Side-chain preferences of an antibody Fv against an MmcQ/YjbR family DNA-binding protein

A methionine on a helix of the target, an MmcQ/YjbR family DNA-binding protein, lies where the two chains of this antibody Fv meet it. All structures and outcomes here are computed, so the rankings reflect predicted interface quality and not measured affinity.

Target sequence: MSYKWIDEYLLAKKGVEKDFKEEWKWHRYMISGKLFGAILNYKDERPMITLKCEPSFGTMLRENYEEIIEGYYMNKVHWNSVFLDGNVPEDVIKQMIDMSYNLIFDSLTKKVQKSILS

Starting design: VH: EVQLVESGGGLVKPGGSLRLSCAASGFTFSKRMMHWVRQTPEKRLEWVATILTNGRYIYFPDSVKGRFTISRDNAKNSLYLQMNSLRAEDTAVYYCARKFHEGRKGRYNALDVWGQGTTVTVSS VL: DIVMTQTPLSLSVTPGQPASISCKSSQRPKYVLFKGNLNWYLQKPGQSPQLLIYYVSKRFSGVPDRFSGSGSGTDFTLKISRVEAEDVGVYYCMQQEAVQLTFGGGTKVEIK

Folding the sequences together gives this model.
Amino acid sequence: MSYKWIDEYLLAKKGVEKDFKEEWKWHRYMISGKLFGAILNYKDERPMITLKCEPSFGTMLRENYEEIIEGYYMNKVHWNSVFLDGNVPEDVIKQMIDMSYNLIFDSLTKKVQKSILS
Amino acid sequence: EVQLVESGGGLVKPGGSLRLSCAASGFTFSKRMMHWVRQTPEKRLEWVATILTNGRYIYFPDSVKGRFTISRDNAKNSLYLQMNSLRAEDTAVYYCARKFHEGRKGRYNALDVWGQGTTVTVSS
Amino acid sequence: DIVMTQTPLSLSVTPGQPASISCKSSQRPKYVLFKGNLNWYLQKPGQSPQLLIYYVSKRFSGVPDRFSGSGSGTDFTLKISRVEAEDVGVYYCMQQEAVQLTFGGGTKVEIK
């Protein structure tokens, strides 16, 4: 279970709600109805996580790791997918999760942000 | 034999334009991230532009953003820098440089191949 | 913006003696992906820069083992255990954060 820790890491963040989108077989991680992470199987075989990144960081992630590709089924400028069966270090994946969470959290109104942090 | 050869430098007045070219050979150019780096008369090295393999992702420092454009033609193994609204501080030797890959891994962001440079002088 | 400060600005070294060059970054890398992306280049007289050391301490292909790099955080060092005449030139460190490349100001090494 090399990626069980990912589910736990995602859920430990404040205000995170998990659901399952049956049509695409996605495990979605949401803040106030906005997606920040999705775990799915590429072509029903390879597990991956799709996360939002600053474009220039996402660019360098893909340049440095073959396991990181433009977001599958997502806006390719901002979203990136990581194959979880490869050799991307945990601290890189944690930073990608943190960035995705923060980008989505920062897009929320201050009222909603305060509600989450209460 | 891996080679990068710059051309297109010269003397130009402030406000003018130049187009630099970089011819690549001896490697699969279309699979490599490329940069322009310049060396000022004071011998400082300054990053100028970056372009990824498909030409869609391009990046510049604030000092040249809006004035310079980078492009590539992967069929011709060529990299270009279009410089507009040139200023005296743009006077430099301009190098093209290739991002290092160790095998198939691109993890190390060093510049392993540099061209010989082409000189741009911006003076009245 | 990140500033890379190299010291000394110049070195005059007797052949066969060691040399040491310091490179200090104004701040740690924000992104873990770029930790250890500190590189060293040599520009010999009349030549373009050439890669010596990448990822703090890894020697590029063909670089003699008298060159070594070390450091962490914001403080990095290039050492030449025994300087030879062919080592003359200007040494530059470089750090990358996201897509931004930042070079140190250079250290001139010459033979006395």

With each chain numbered sequentially, that methionine is target M60. Light-chain CDR-L1 covers it and the hydrophobic surface around target F57 and L61, while the heavy-chain loops face a more polar stretch that includes target E63, E66 and E70. Each design is made from, and compared with, the best so far, called the parent.

1. Heavy-chain G106H with light-chain V32Y ranks lower than the parent. The CDR-L1 valine rests against target D91, V92 and Q95, where a tyrosine may be too bulky. The variant cannot be placed reliably, however, and either substitution could be responsible.

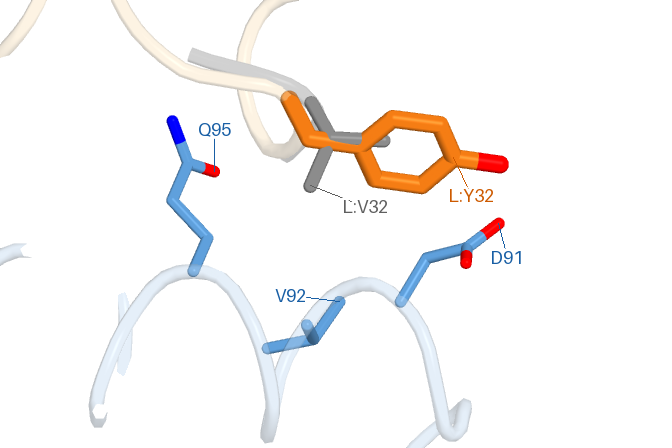
Light-chain V32Y beside target D91, V92 and Q95, with the old side chain gray, the new one orange and target residues blue. Each close-up shows one of several predicted models, with close polar atoms joined by dashes; the text goes by what most predictions agree on, which may be fewer bonds.

2. Heavy-chain G106R alone gives a predicted gain and is carried forward. Where the CDR-H3 glycine only grazes target E63 and N64, arginine hydrogen-bonds to the backbone of target R62 and Y65 and lies against N64 and E66. Its positive charge plausibly suits the carbonyls exposed at this helix end, outweighing a lost hydrogen bond between heavy-chain Y57 and target E70.

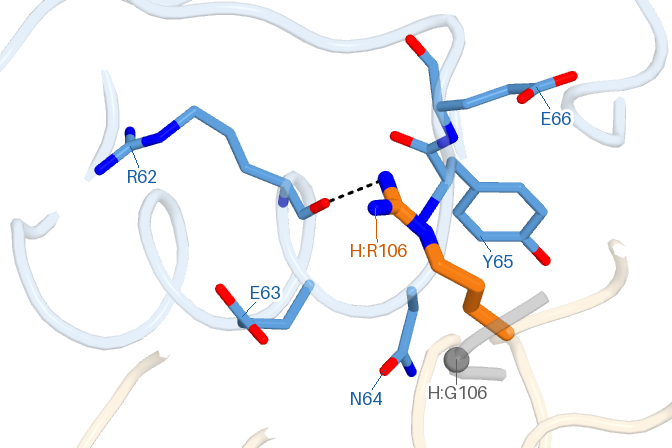
Heavy-chain G106R with target residues R62 through E66.

3. With heavy-chain R107S and light-chain Y31K, computed binding goes down sharply. In the parent, the arginine contacts target N64 and Y65, while the tyrosine hydrogen-bonds to target E54 and covers F57, Q95 and M99. A short serine and a charged lysine probably replace that packing poorly, though no dependable model shows how.

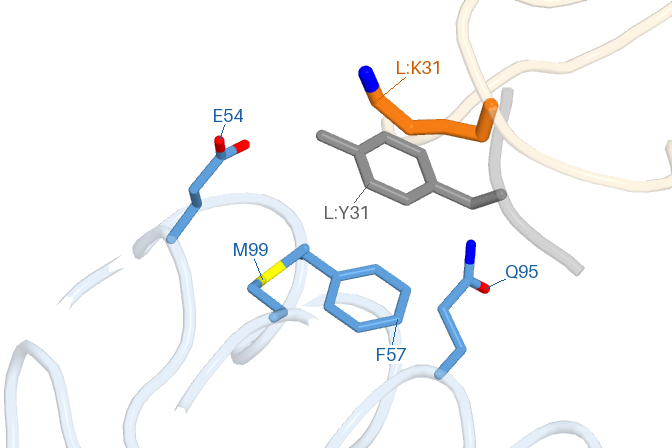
Light-chain Y31K, overlaid on the parent's pose, near target E54, F57, Q95 and M99.

4. Heavy-chain R106Y and R107N together bring a predicted loss. Both arginines engage the helix end around target N64 and Y65, and replacing them removes positive charge near target E66. That may explain the result, but the new binding geometry is uncertain.

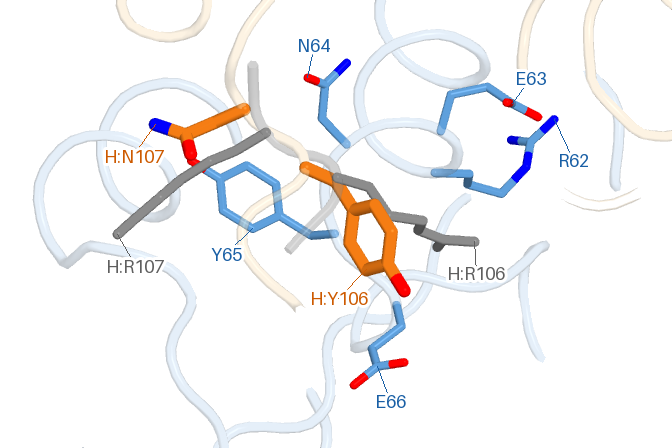
Heavy-chain R106Y and R107N beside target R62 through E66.

5. Combining heavy-chain R106G with light-chain L33V lowers computed binding. The return to glycine gives up the arginine's hydrogen bonds to the target backbone. In CDR-L1, the shorter valine keeps target F57, L61 and Y65 and adds V92, but no longer reaches M60 or N64. Both changes may contribute.

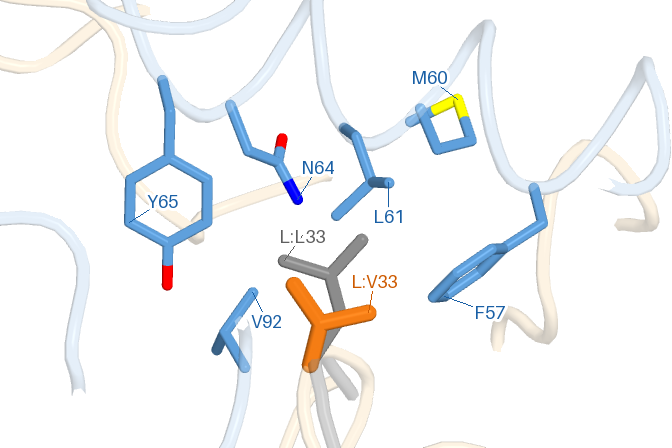
Light-chain L33V among target F57, M60, L61, N64, Y65 and V92.

6. Heavy-chain K99L ranks lower. This CDR-H3 lysine has only marginal contact with target E63 and N64, and the variant has no trustworthy placement, so contacts do not explain the loss. A positive charge near the acidic E63 may help at a distance.

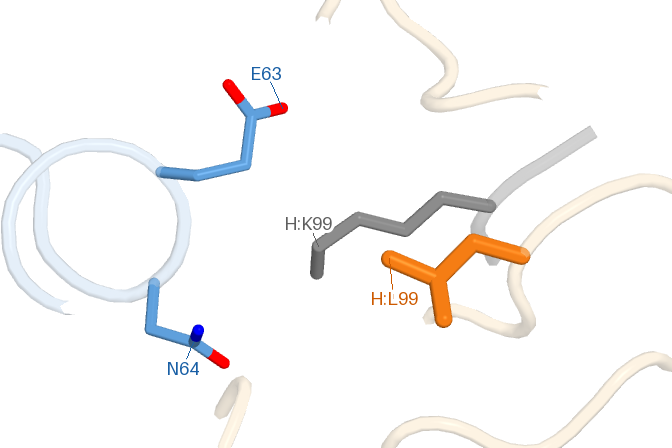
Heavy-chain K99L near target E63 and N64.

7. A predicted loss follows heavy-chain N109Y with light-chain L33V. The CDR-H3 tyrosine reaches target M60 and hydrogen-bonds to N64, but the valine again gives up those two residues, and heavy-chain R106 loses its bond to the backbone of target Y65. The added contacts apparently do not compensate.

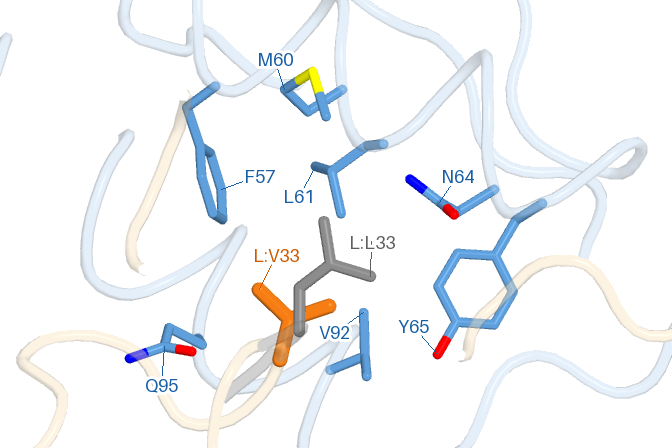
Light-chain L33V with nearby target residues, including F57, M60, Y65 and V92.

8. Heavy-chain R104D and R106M produce a large predicted loss. Aspartate puts a negative charge where arginine forms a salt bridge with target E66, and methionine cannot donate the side-chain hydrogen bonds made at the helix end. Repulsion and lost bonding are plausible causes, although the complex is not confidently modelled.

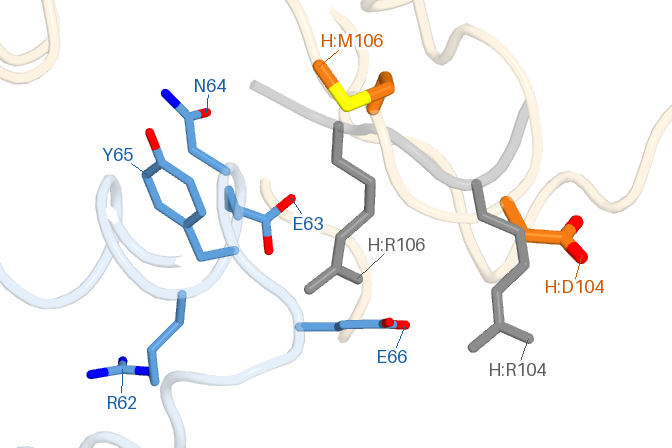
Heavy-chain R104D and R106M, superimposed on the parent's pose, with target R62 through E66.

9. Computed binding goes down with heavy-chain R106Y and light-chain V99A. Tyrosine lacks the arginine's charge, and alanine shortens a CDR-L3 side chain that touches target M60. With the variant's orientation unresolved, neither substitution can be singled out.

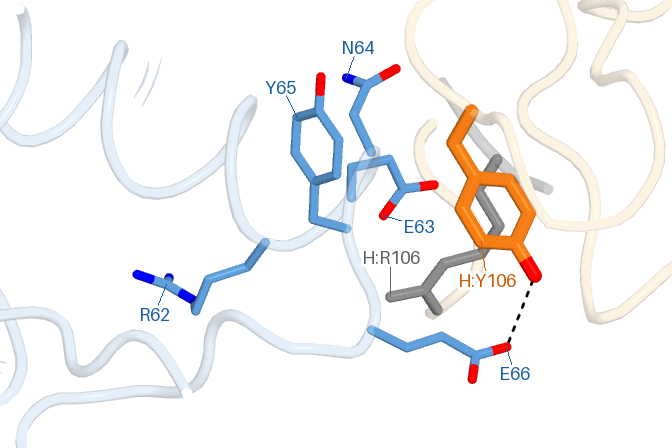
Heavy-chain R106Y alongside target R62 through E66.

10. Heavy-chain K31D with L52A ranks far higher and becomes the parent. Neither residue at position 31, in CDR-H1, contacts the target steadily. In CDR-H2, alanine largely withdraws from target T59 and E63, while neighbouring heavy-chain T53 gains packing and a backbone hydrogen bond with E63, and heavy-chain Y57 shifts from target T59 to R62. Less bulk may let the loop settle closer, though the charge change could also contribute.

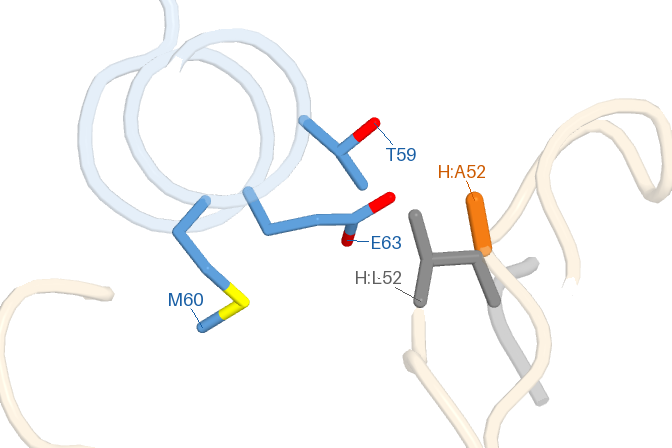
Heavy-chain L52A near target T59, M60 and E63.

11. Heavy-chain M33Y sends computed binding far down. The CDR-H1 methionine touches target M60 and E63, whereas tyrosine keeps only E63. Heavy-chain T53 also loses its hold on that glutamate, suggesting that the rigid ring disturbs the fit. New interactions, including a salt bridge from heavy-chain K99 to target E63, do not make up the difference.

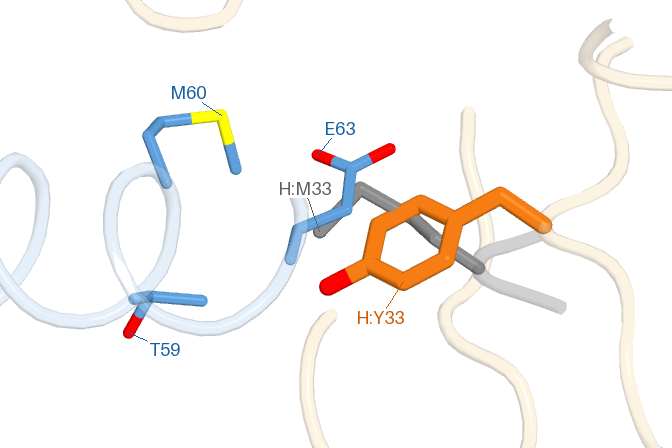
Heavy-chain M33Y beside target T59, M60 and E63.

12. The design with heavy-chain R106S and light-chain F34I ranks lower. Serine seems too short to bond with the helix end, and isoleucine retains target F57 but loses M60. Light-chain V32 also loses contact with target V92 and its backbone hydrogen bond to Q95, so the cost may be spread across both chains.

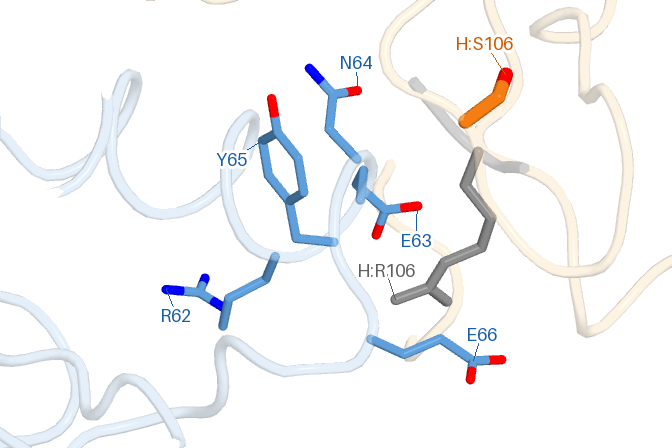
Heavy-chain R106S with target R62 through E66.

13. Heavy-chain T53I and R106M give a predicted loss. Isoleucine preserves the backbone hydrogen bond to target E63, but the threonine's hydroxyl bond and packing disappear. Methionine makes no lasting contact with the target. Nonpolar side chains appear ill suited to this polar stretch, although their separate effects are unknown.

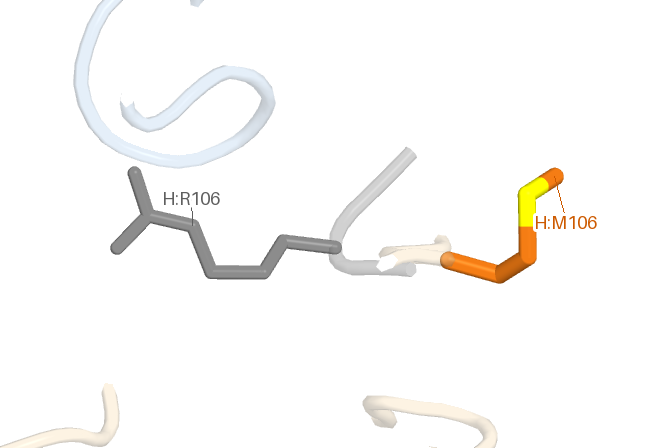
Heavy-chain R106M, with the parent laid onto the new pose and no target residue close enough to draw.

14. Computed binding goes up with heavy-chain G55P and light-chain A98F, and both are kept. The CDR-L3 alanine scarcely reaches target S56 and M60, whereas phenylalanine lies against S56 and F57, plausibly extending the hydrophobic interface. Heavy-chain R107 also gains a hydrogen bond to target Y65. The proline has no steady target contact but might help by stiffening CDR-H2.

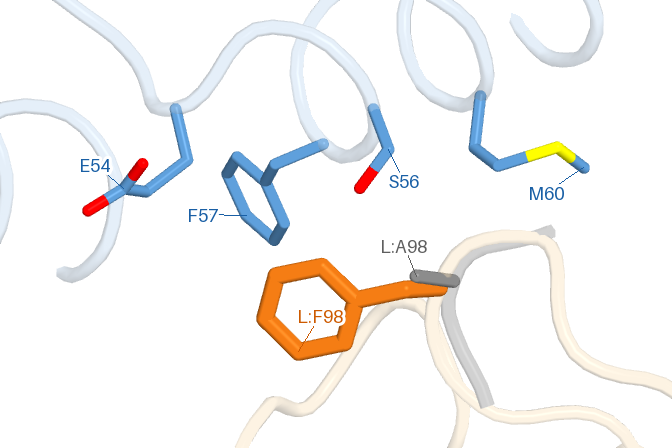
Light-chain A98F near target E54, S56, F57 and M60.

15. Heavy-chain R107Q with light-chain V32L ranks below the parent. Glutamine loses the arginine's hydrogen bonds to target N64 and Y65, and heavy-chain R106 and N109 lose theirs too, suggesting that these CDR-H3 contacts support one another. Leucine preserves most of the valine's interactions, apart from its packing against target Q95.

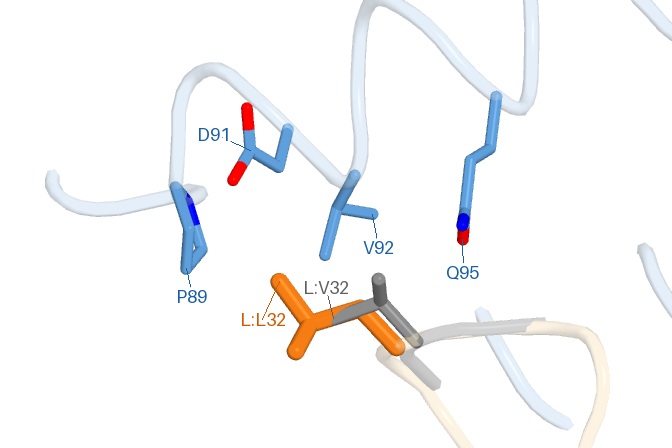
Light-chain V32L beside target P89, D91, V92 and Q95.

Design 14 is the best overall and ranks far higher than the start, with a confidently predicted interface. It carries heavy-chain K31D, L52A, G55P and G106R, together with light-chain A98F.

Final design: VH: EVQLVESGGGLVKPGGSLRLSCAASGFTFSDRMMHWVRQTPEKRLEWVATIATNPRYIYFPDSVKGRFTISRDNAKNSLYLQMNSLRAEDTAVYYCARKFHEGRKRRYNALDVWGQGTTVTVSS VL: DIVMTQTPLSLSVTPGQPASISCKSSQRPKYVLFKGNLNWYLQKPGQSPQLLIYYVSKRFSGVPDRFSGSGSGTDFTLKISRVEAEDVGVYYCMQQEFVQLTFGGGTKVEIK

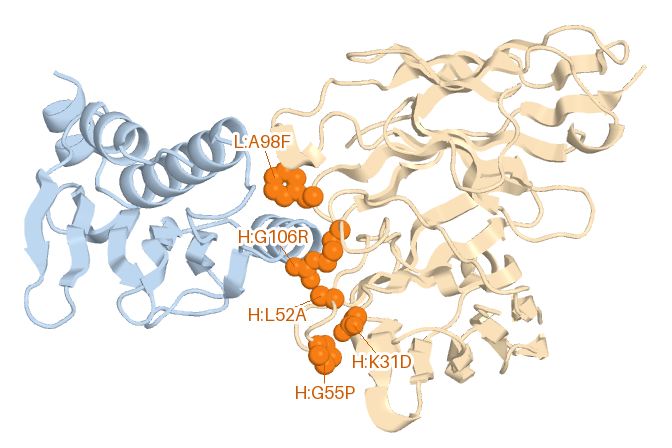
The final complex, with the target pale blue, the binder pale orange and side chains that differ from the start as orange spheres.

The predictions favor positive charge and hydrogen-bond donors along target R62 to E66. The clearest evidence is for heavy-chain R106 and K99, each tested alone, while paired substitutions also point to heavy-chain R104, R107 and T53. Around target F57 and M60, they favor hydrophobic cover from a flexible heavy-chain M33 and, less certainly, from aromatic light-chain Y31, F34 and F98 and aliphatic L33 and V99. A small residue at heavy-chain position 52 is favored in combination with heavy-chain D31. The changes to avoid, on these predictions, are removing basic residues from CDR-H3, placing an acid opposite target E66, putting tyrosine at heavy-chain position 33, and shortening the light-chain side chains that reach target M60.